Designing a nanobody against a Nevskiales pyrophosphokinase

This site asks a binder to handle opposite charges and hydrophobic surface at close quarters. On the target, 2-amino-4-hydroxy-6-hydroxymethyldihydropteridine pyrophosphokinase from Nevskiales, arginines and carboxylates lie among aromatic and aliphatic side chains, and covering a charged group means replacing the water around it.

Target sequence: MPLAYIGLGANLGQPAEQVLQAIAGLAACGQVLAQSPLYRTAPLGEPGQPDYCNAACLIDTALSPQQLMQGLLDLERAAGRVRDGRRWAARRLDLDLLHYQGISLDTPELQLPHPQIGRRNFVLVPLADVAPDLEIPGVGRVGDAARAIGRDGLRTW

Starting nanobody (VHH): QVQLVESGGGLVQPGGSLRLSCAASGSTFKLNEMGWYRQAPGEQRESVASMNDLGDTDYADSVKGRFTISRDNAKNTVALQMNSLKPEDTAVYYCHAVQHSFNEETHYWGQGTQVTVSS

Numbering runs sequentially along each chain, without an antibody scheme. All structures and outcomes here are computed predictions, not laboratory measurements. Each mutant is built on the working design, initially the starting nanobody, and compared with it.

1. G26N/S101G/N103Q comes out behind in the prediction. In the starting CDR3, Ser101 hydrogen-bonds to target Asp96, while binder Asn103 bonds to target Thr41 and Asn54. Glycine removes a hydroxyl and glutamine pushes an amide outward, which could disrupt these bonds, but the mutant has no reliable placement to check.

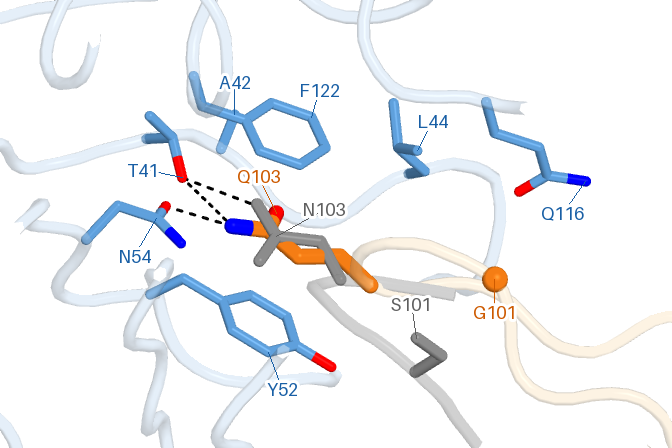
N103Q and S101G near target Thr41, Tyr52 and Asn54, with old side chains gray, new ones orange and target residues blue. Dashes in these pictures mark polar contacts in a single prediction; some don't hold up in repeat predictions, and the text doesn't count them.

2. D53V/H96I/E104Y is predicted to bind worse. It removes two binder acids: Asp53 in CDR2, paired with target Arg81 and Arg91, and Glu104 in CDR3, paired with target Arg120. Binder His96, against target Trp88, also goes. Lost charge pairing is a plausible cause, though the new pose is uncertain.

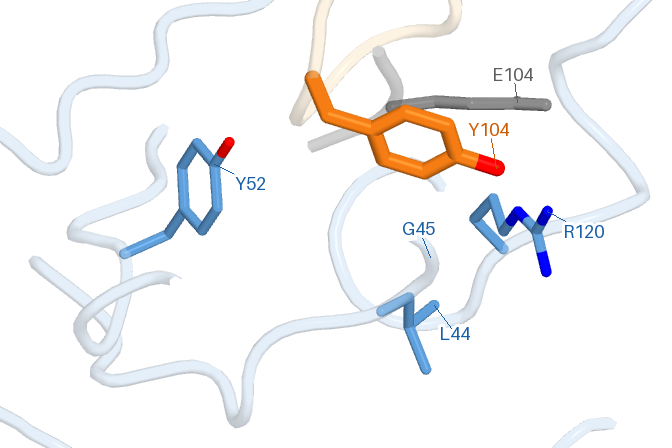
E104Y near target Leu44, Tyr52 and Arg120.

3. With K30H/N32D/N103F, computed binding goes down. In CDR1, Lys30 bridges target Glu76 and Asp96, and binder Asn32 hydrogen-bonds to target Arg91. A mostly neutral histidine probably replaces lysine poorly, and phenylalanine cannot make Asn103's side-chain hydrogen bonds. No dependable structure emerges.

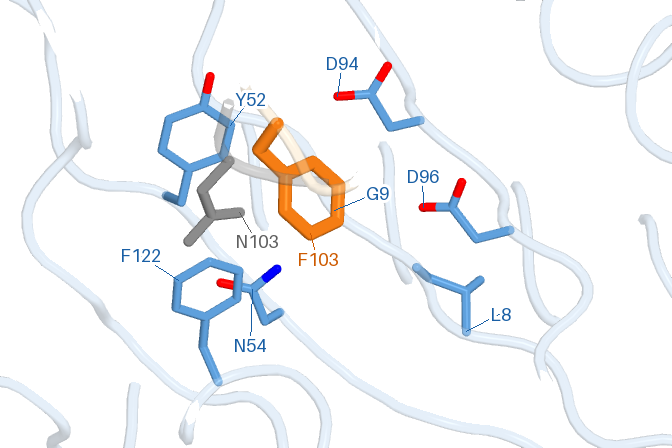
N103F near target Tyr52, Asn54 and Phe122.

4. T28V/G35R/S50T leaves predicted affinity about level and is not kept. Val28 in CDR1 gains packing and a backbone hydrogen bond with target Pro108, while Arg35 finds no steady partner. Target Trp88 loses packing from binder positions 37 and 50 but gains it from Asn52, so the changes may cancel.

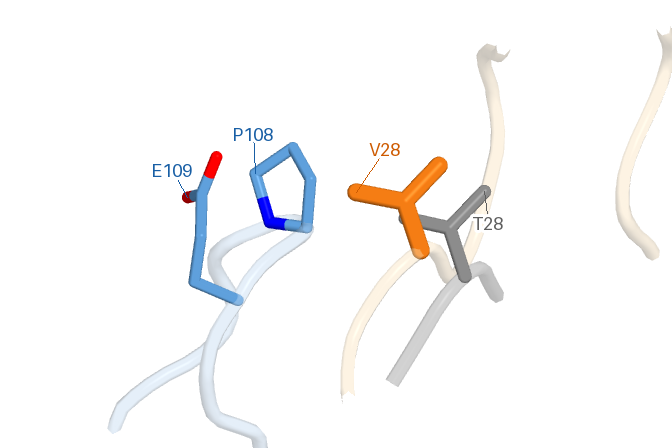
T28V beside target Pro108 and Glu109.

5. T28L/S50N/N52D makes little difference to computed binding, so the working design stays. Binder Leu28 rests on target Pro108, but binder Phe29 loses its backbone bond to that proline. In CDR2, position 50 trades target Trp88 for Arg87, and the new Asp52 has no lasting contact.

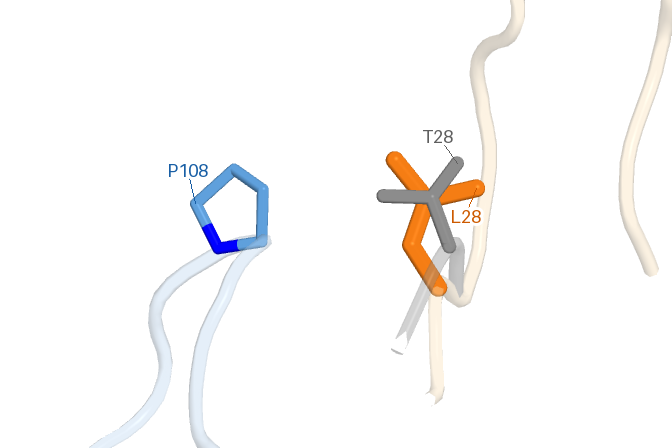
T28L beside target Pro108.

6. G35D/N103S/E104G is expected to hurt. Serine may be too short to reach binder Asn103's polar partners, and glycine cannot reproduce Glu104's contacts with target Leu44 and Arg120. Binder Gly35 has no steady contact to lose. The mutant's placement is too uncertain to confirm any explanation.

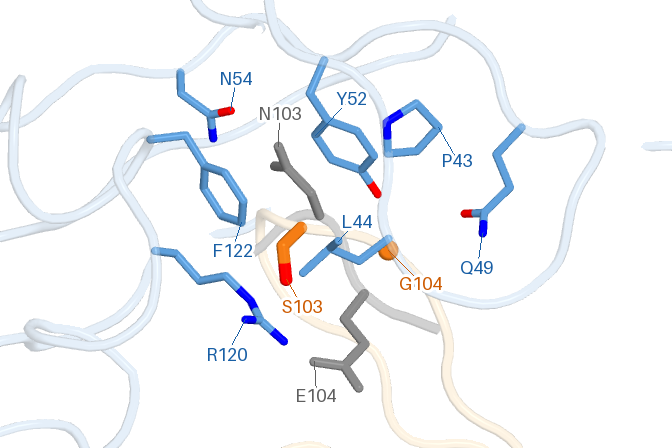
N103S and E104G near target Leu44, Asn54 and Arg120.

7. For E33M/F102Y/N103G, predicted affinity falls. Binder Glu33 lies against target Trp88, and binder Phe102 occupies a pocket lined by target Leu98, Phe122 and Val123. Adding a hydroxyl there could be costly, as could deleting the neighboring Asn103 side chain, but no convincing pose is found.

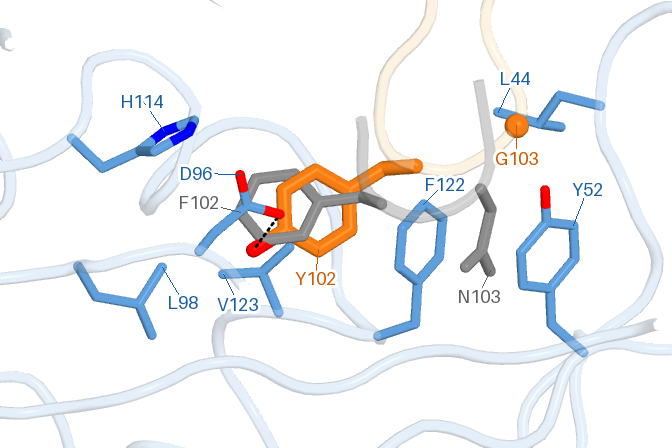
F102Y and N103G near target Tyr52, Leu98 and Phe122.

8. F29Y/S101E/F102L/E105A comes out ahead in the prediction and becomes the working design. Binder Leu102 keeps the backbone bond to target Asp96 but no longer reaches Leu98 or Phe122. Binder Glu101 gains a hydrogen bond to target His114, despite lying near the like-charged Asp96, and binder Tyr29 still covers target Met69 and Glu109. Alanine at 105 removes both a possible repulsion from target Glu46 and a salt bridge to Arg86. No single edit can take the credit.

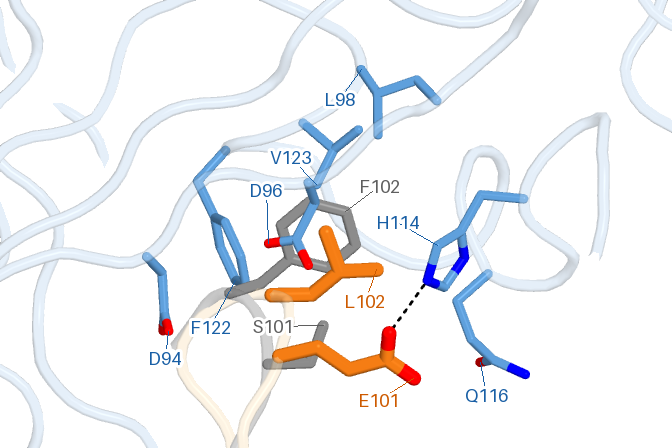
F102L and S101E near target Asp96, His114 and Val123.

9. Y59H/H96N/L102D is predicted to bind far worse. Binder Tyr59 and His96 only graze the target, whereas Leu102 nestles against target Asp96, His114, Gln116 and Val123. Burying a carboxylate beside another acid is the likeliest problem, though there is no trustworthy pose to inspect.

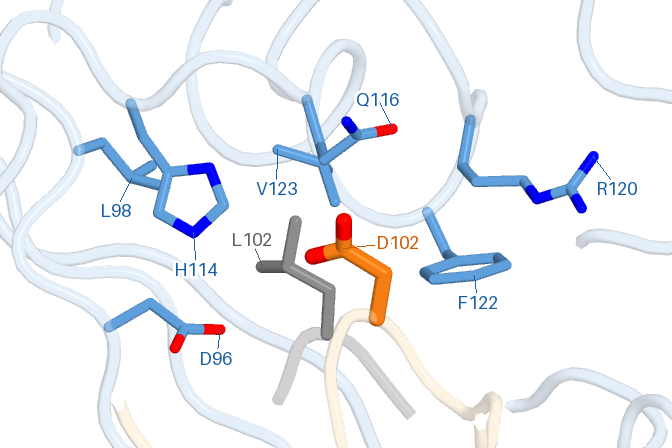
L102D near target Asp96, His114 and Val123.

10. With N32K/L54I/V98I, predicted affinity rises, and all three edits carry forward. Lys32 in CDR1 gains a salt bridge to target Glu76, which may outweigh trading a hydrogen bond with target Arg91 for a like-charge contact. Binder Ile54 preserves packing on target Arg77 and Arg81, while Ile98 remains peripheral. Binder His100 and Asn103 also gain hydrogen bonds to target Tyr52 and Asp94, respectively.

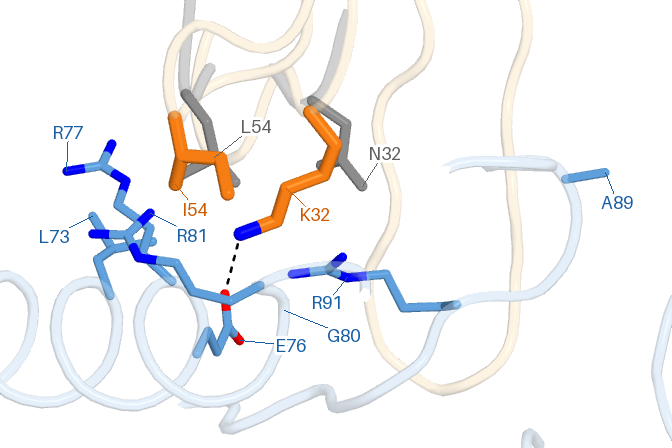
N32K and L54I near target Glu76, Arg77 and Arg91.

11. G26T/E33Y/D56F sends computed binding sharply down. Phe56 in CDR2 gains packing against target Trp88, but binder positions 26 and 33 lose their light contacts, and Asn103 loses its backbone bond to target Asp94. These modest changes do not explain so large a drop.

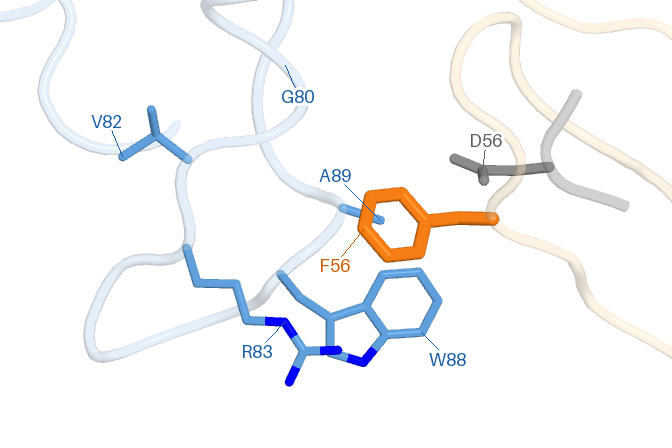
D56F near target Arg83 and Trp88.

12. G26S/I98Y/E104M comes out far behind in the prediction. Binder Met104 lies against target Leu44 and Arg120 but cannot form glutamate's salt bridge, suggesting that packing alone is insufficient there. Binder Ser26 and Tyr98 merely brush the target, although either could affect loop shape.

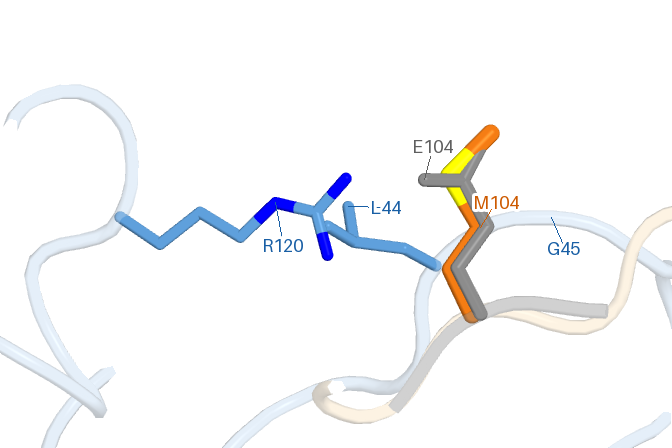
E104M near target Leu44, Gly45 and Arg120.

13. K30R/D53Q/E101H is expected to hurt binding. Binder Arg30 keeps the bridges to target Glu76 and Asp96, but Gln53 gives up the one that Asp53 now makes with target Arg77. Binder His101 packs against target His114 in place of a hydrogen bond. The whole nanobody also shifts, taking its Tyr29 off target Met69, so the cause is hard to localize.

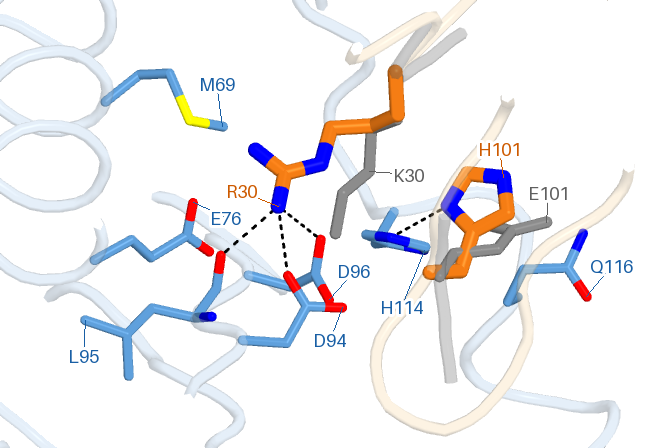
K30R and E101H near target Glu76, Asp96 and His114, with the old binder overlaid on the new pose.

14. T28V/Y29W/E104D is predicted to bind worse. Locally, little suffers: binder Val28 and Trp29 both engage target Pro108, and Asp104 still pairs with target Arg120, though it leaves Leu44. However, binder His100, Glu101 and Asn103 all lose hydrogen bonds, perhaps because the shorter acid tugs CDR3 out of position.

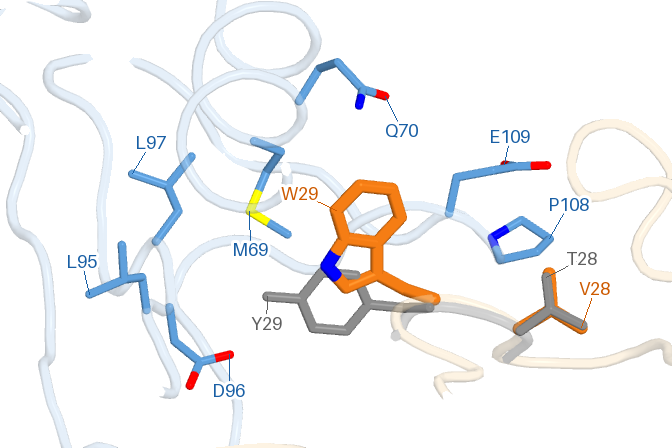
Y29W and T28V near target Met69, Pro108 and Glu109.

15. For E33D/I98L/L102F, predicted affinity falls steeply. The restored binder Phe102 regains target Leu98 and Phe122 but lacks leucine's backbone bond to Asp96, and binder Glu101 loses its bond to target His114. The ring may fit the current loop poorly, although binder Asp33 and Leu98, with little or no target contact, could also contribute.

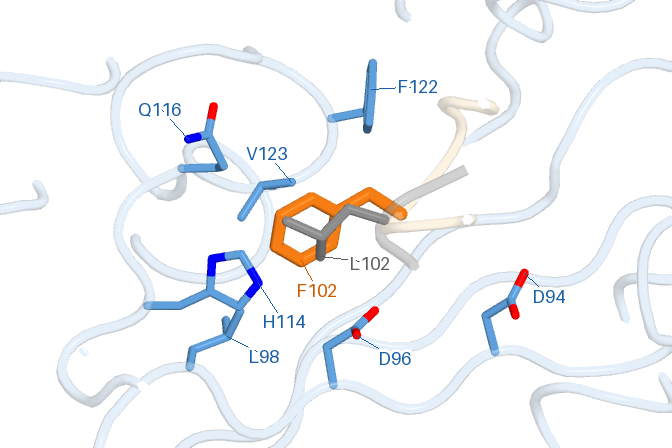
L102F near target Asp96, Leu98 and Phe122.

16. With L31I/T57A/Q99D, computed binding goes up, and this becomes the working design. None of these positions, one in each CDR, holds a steady target contact before or after. Binder Lys30 even loses packing on target Leu73, and Asn103 its bond to target Asp94. The contacts leave the gain unexplained; an effect on loop conformation is possible.

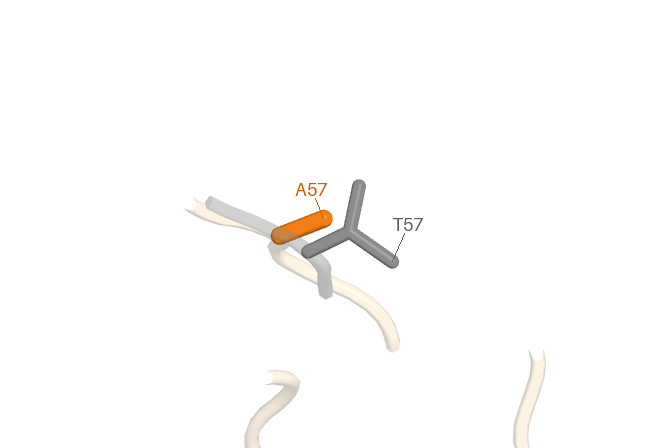
T57A, with no target residue close enough to draw.

17. G26P/Y29F/N103L is predicted to bind much worse. Leucine cannot supply binder Asn103's hydrogen bond to target Asn54. In CDR1, proline restricts a flexible glycine position, and the ring against target Met69 loses its hydroxyl. The lost amide and stiffer backbone are reasonable suspects, but the mutant cannot be placed with confidence.

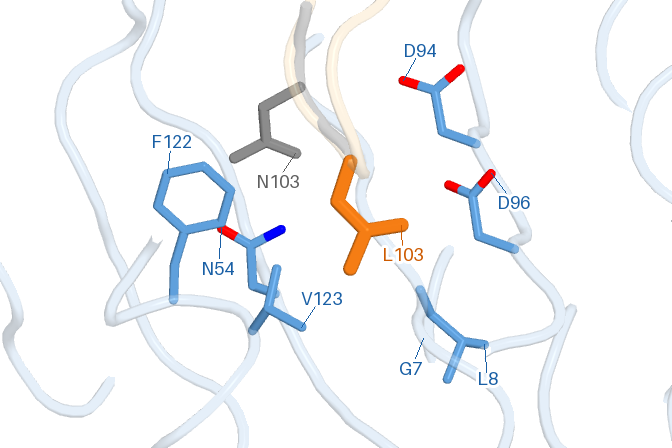
N103L near target Asn54, Asp94 and Phe122.

The best design overall is mutant 16, carrying F29Y/L31I/N32K/L54I/T57A/V98I/Q99D/S101E/F102L/E105A. It comes out far ahead of the start in the prediction, with moderate confidence in the modelled interface.

Final sequence: QVQLVESGGGLVQPGGSLRLSCAASGSTYKIKEMGWYRQAPGEQRESVASMNDIGDADYADSVKGRFTISRDNAKNTVALQMNSLKPEDTAVYYCHAIDHELNEATHYWGQGTQVTVSS

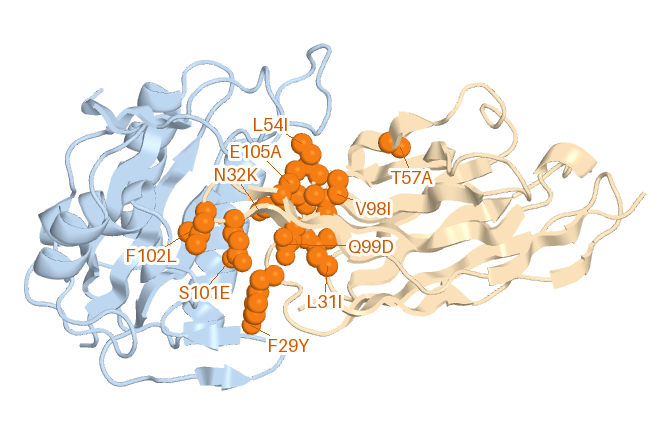
The final complex, with the target pale blue, the binder pale orange and side chains that differ from the start as orange spheres.

The predictions favor a CDR3 that surrounds one hydrophobic side chain with well-placed polar groups. Binder Leu102 sits against target His114 and Val123. Around it, binder His100 hydrogen-bonds to target Tyr52 and Asp94, Glu101 to target His114, and Asn103 to target Asn54, while Glu104 pairs with target Arg120. In CDR1, they favor an aromatic ring at 29 over target Met69 and lysines at 30 and 32 facing target Glu76, with Lys30 also reaching target Asp96. CDR2 supplies the opposite charge, with acids at 53 and 56 meeting target Arg77 and Arg83, alongside aliphatic packing from position 54.

The changes to avoid in the binder are replacing Asn103, shortening or neutralizing Glu104, and putting an acid at 102. Every mutant altering binder Gly26, Lys30, Glu33, Asp53 or His96 also falls behind in the prediction. Because edits always come in groups, these are patterns and do not isolate any one residue. Across them, the predictions favor keeping charge pairs and CDR3 hydrogen bonds over simply adding hydrophobic contact.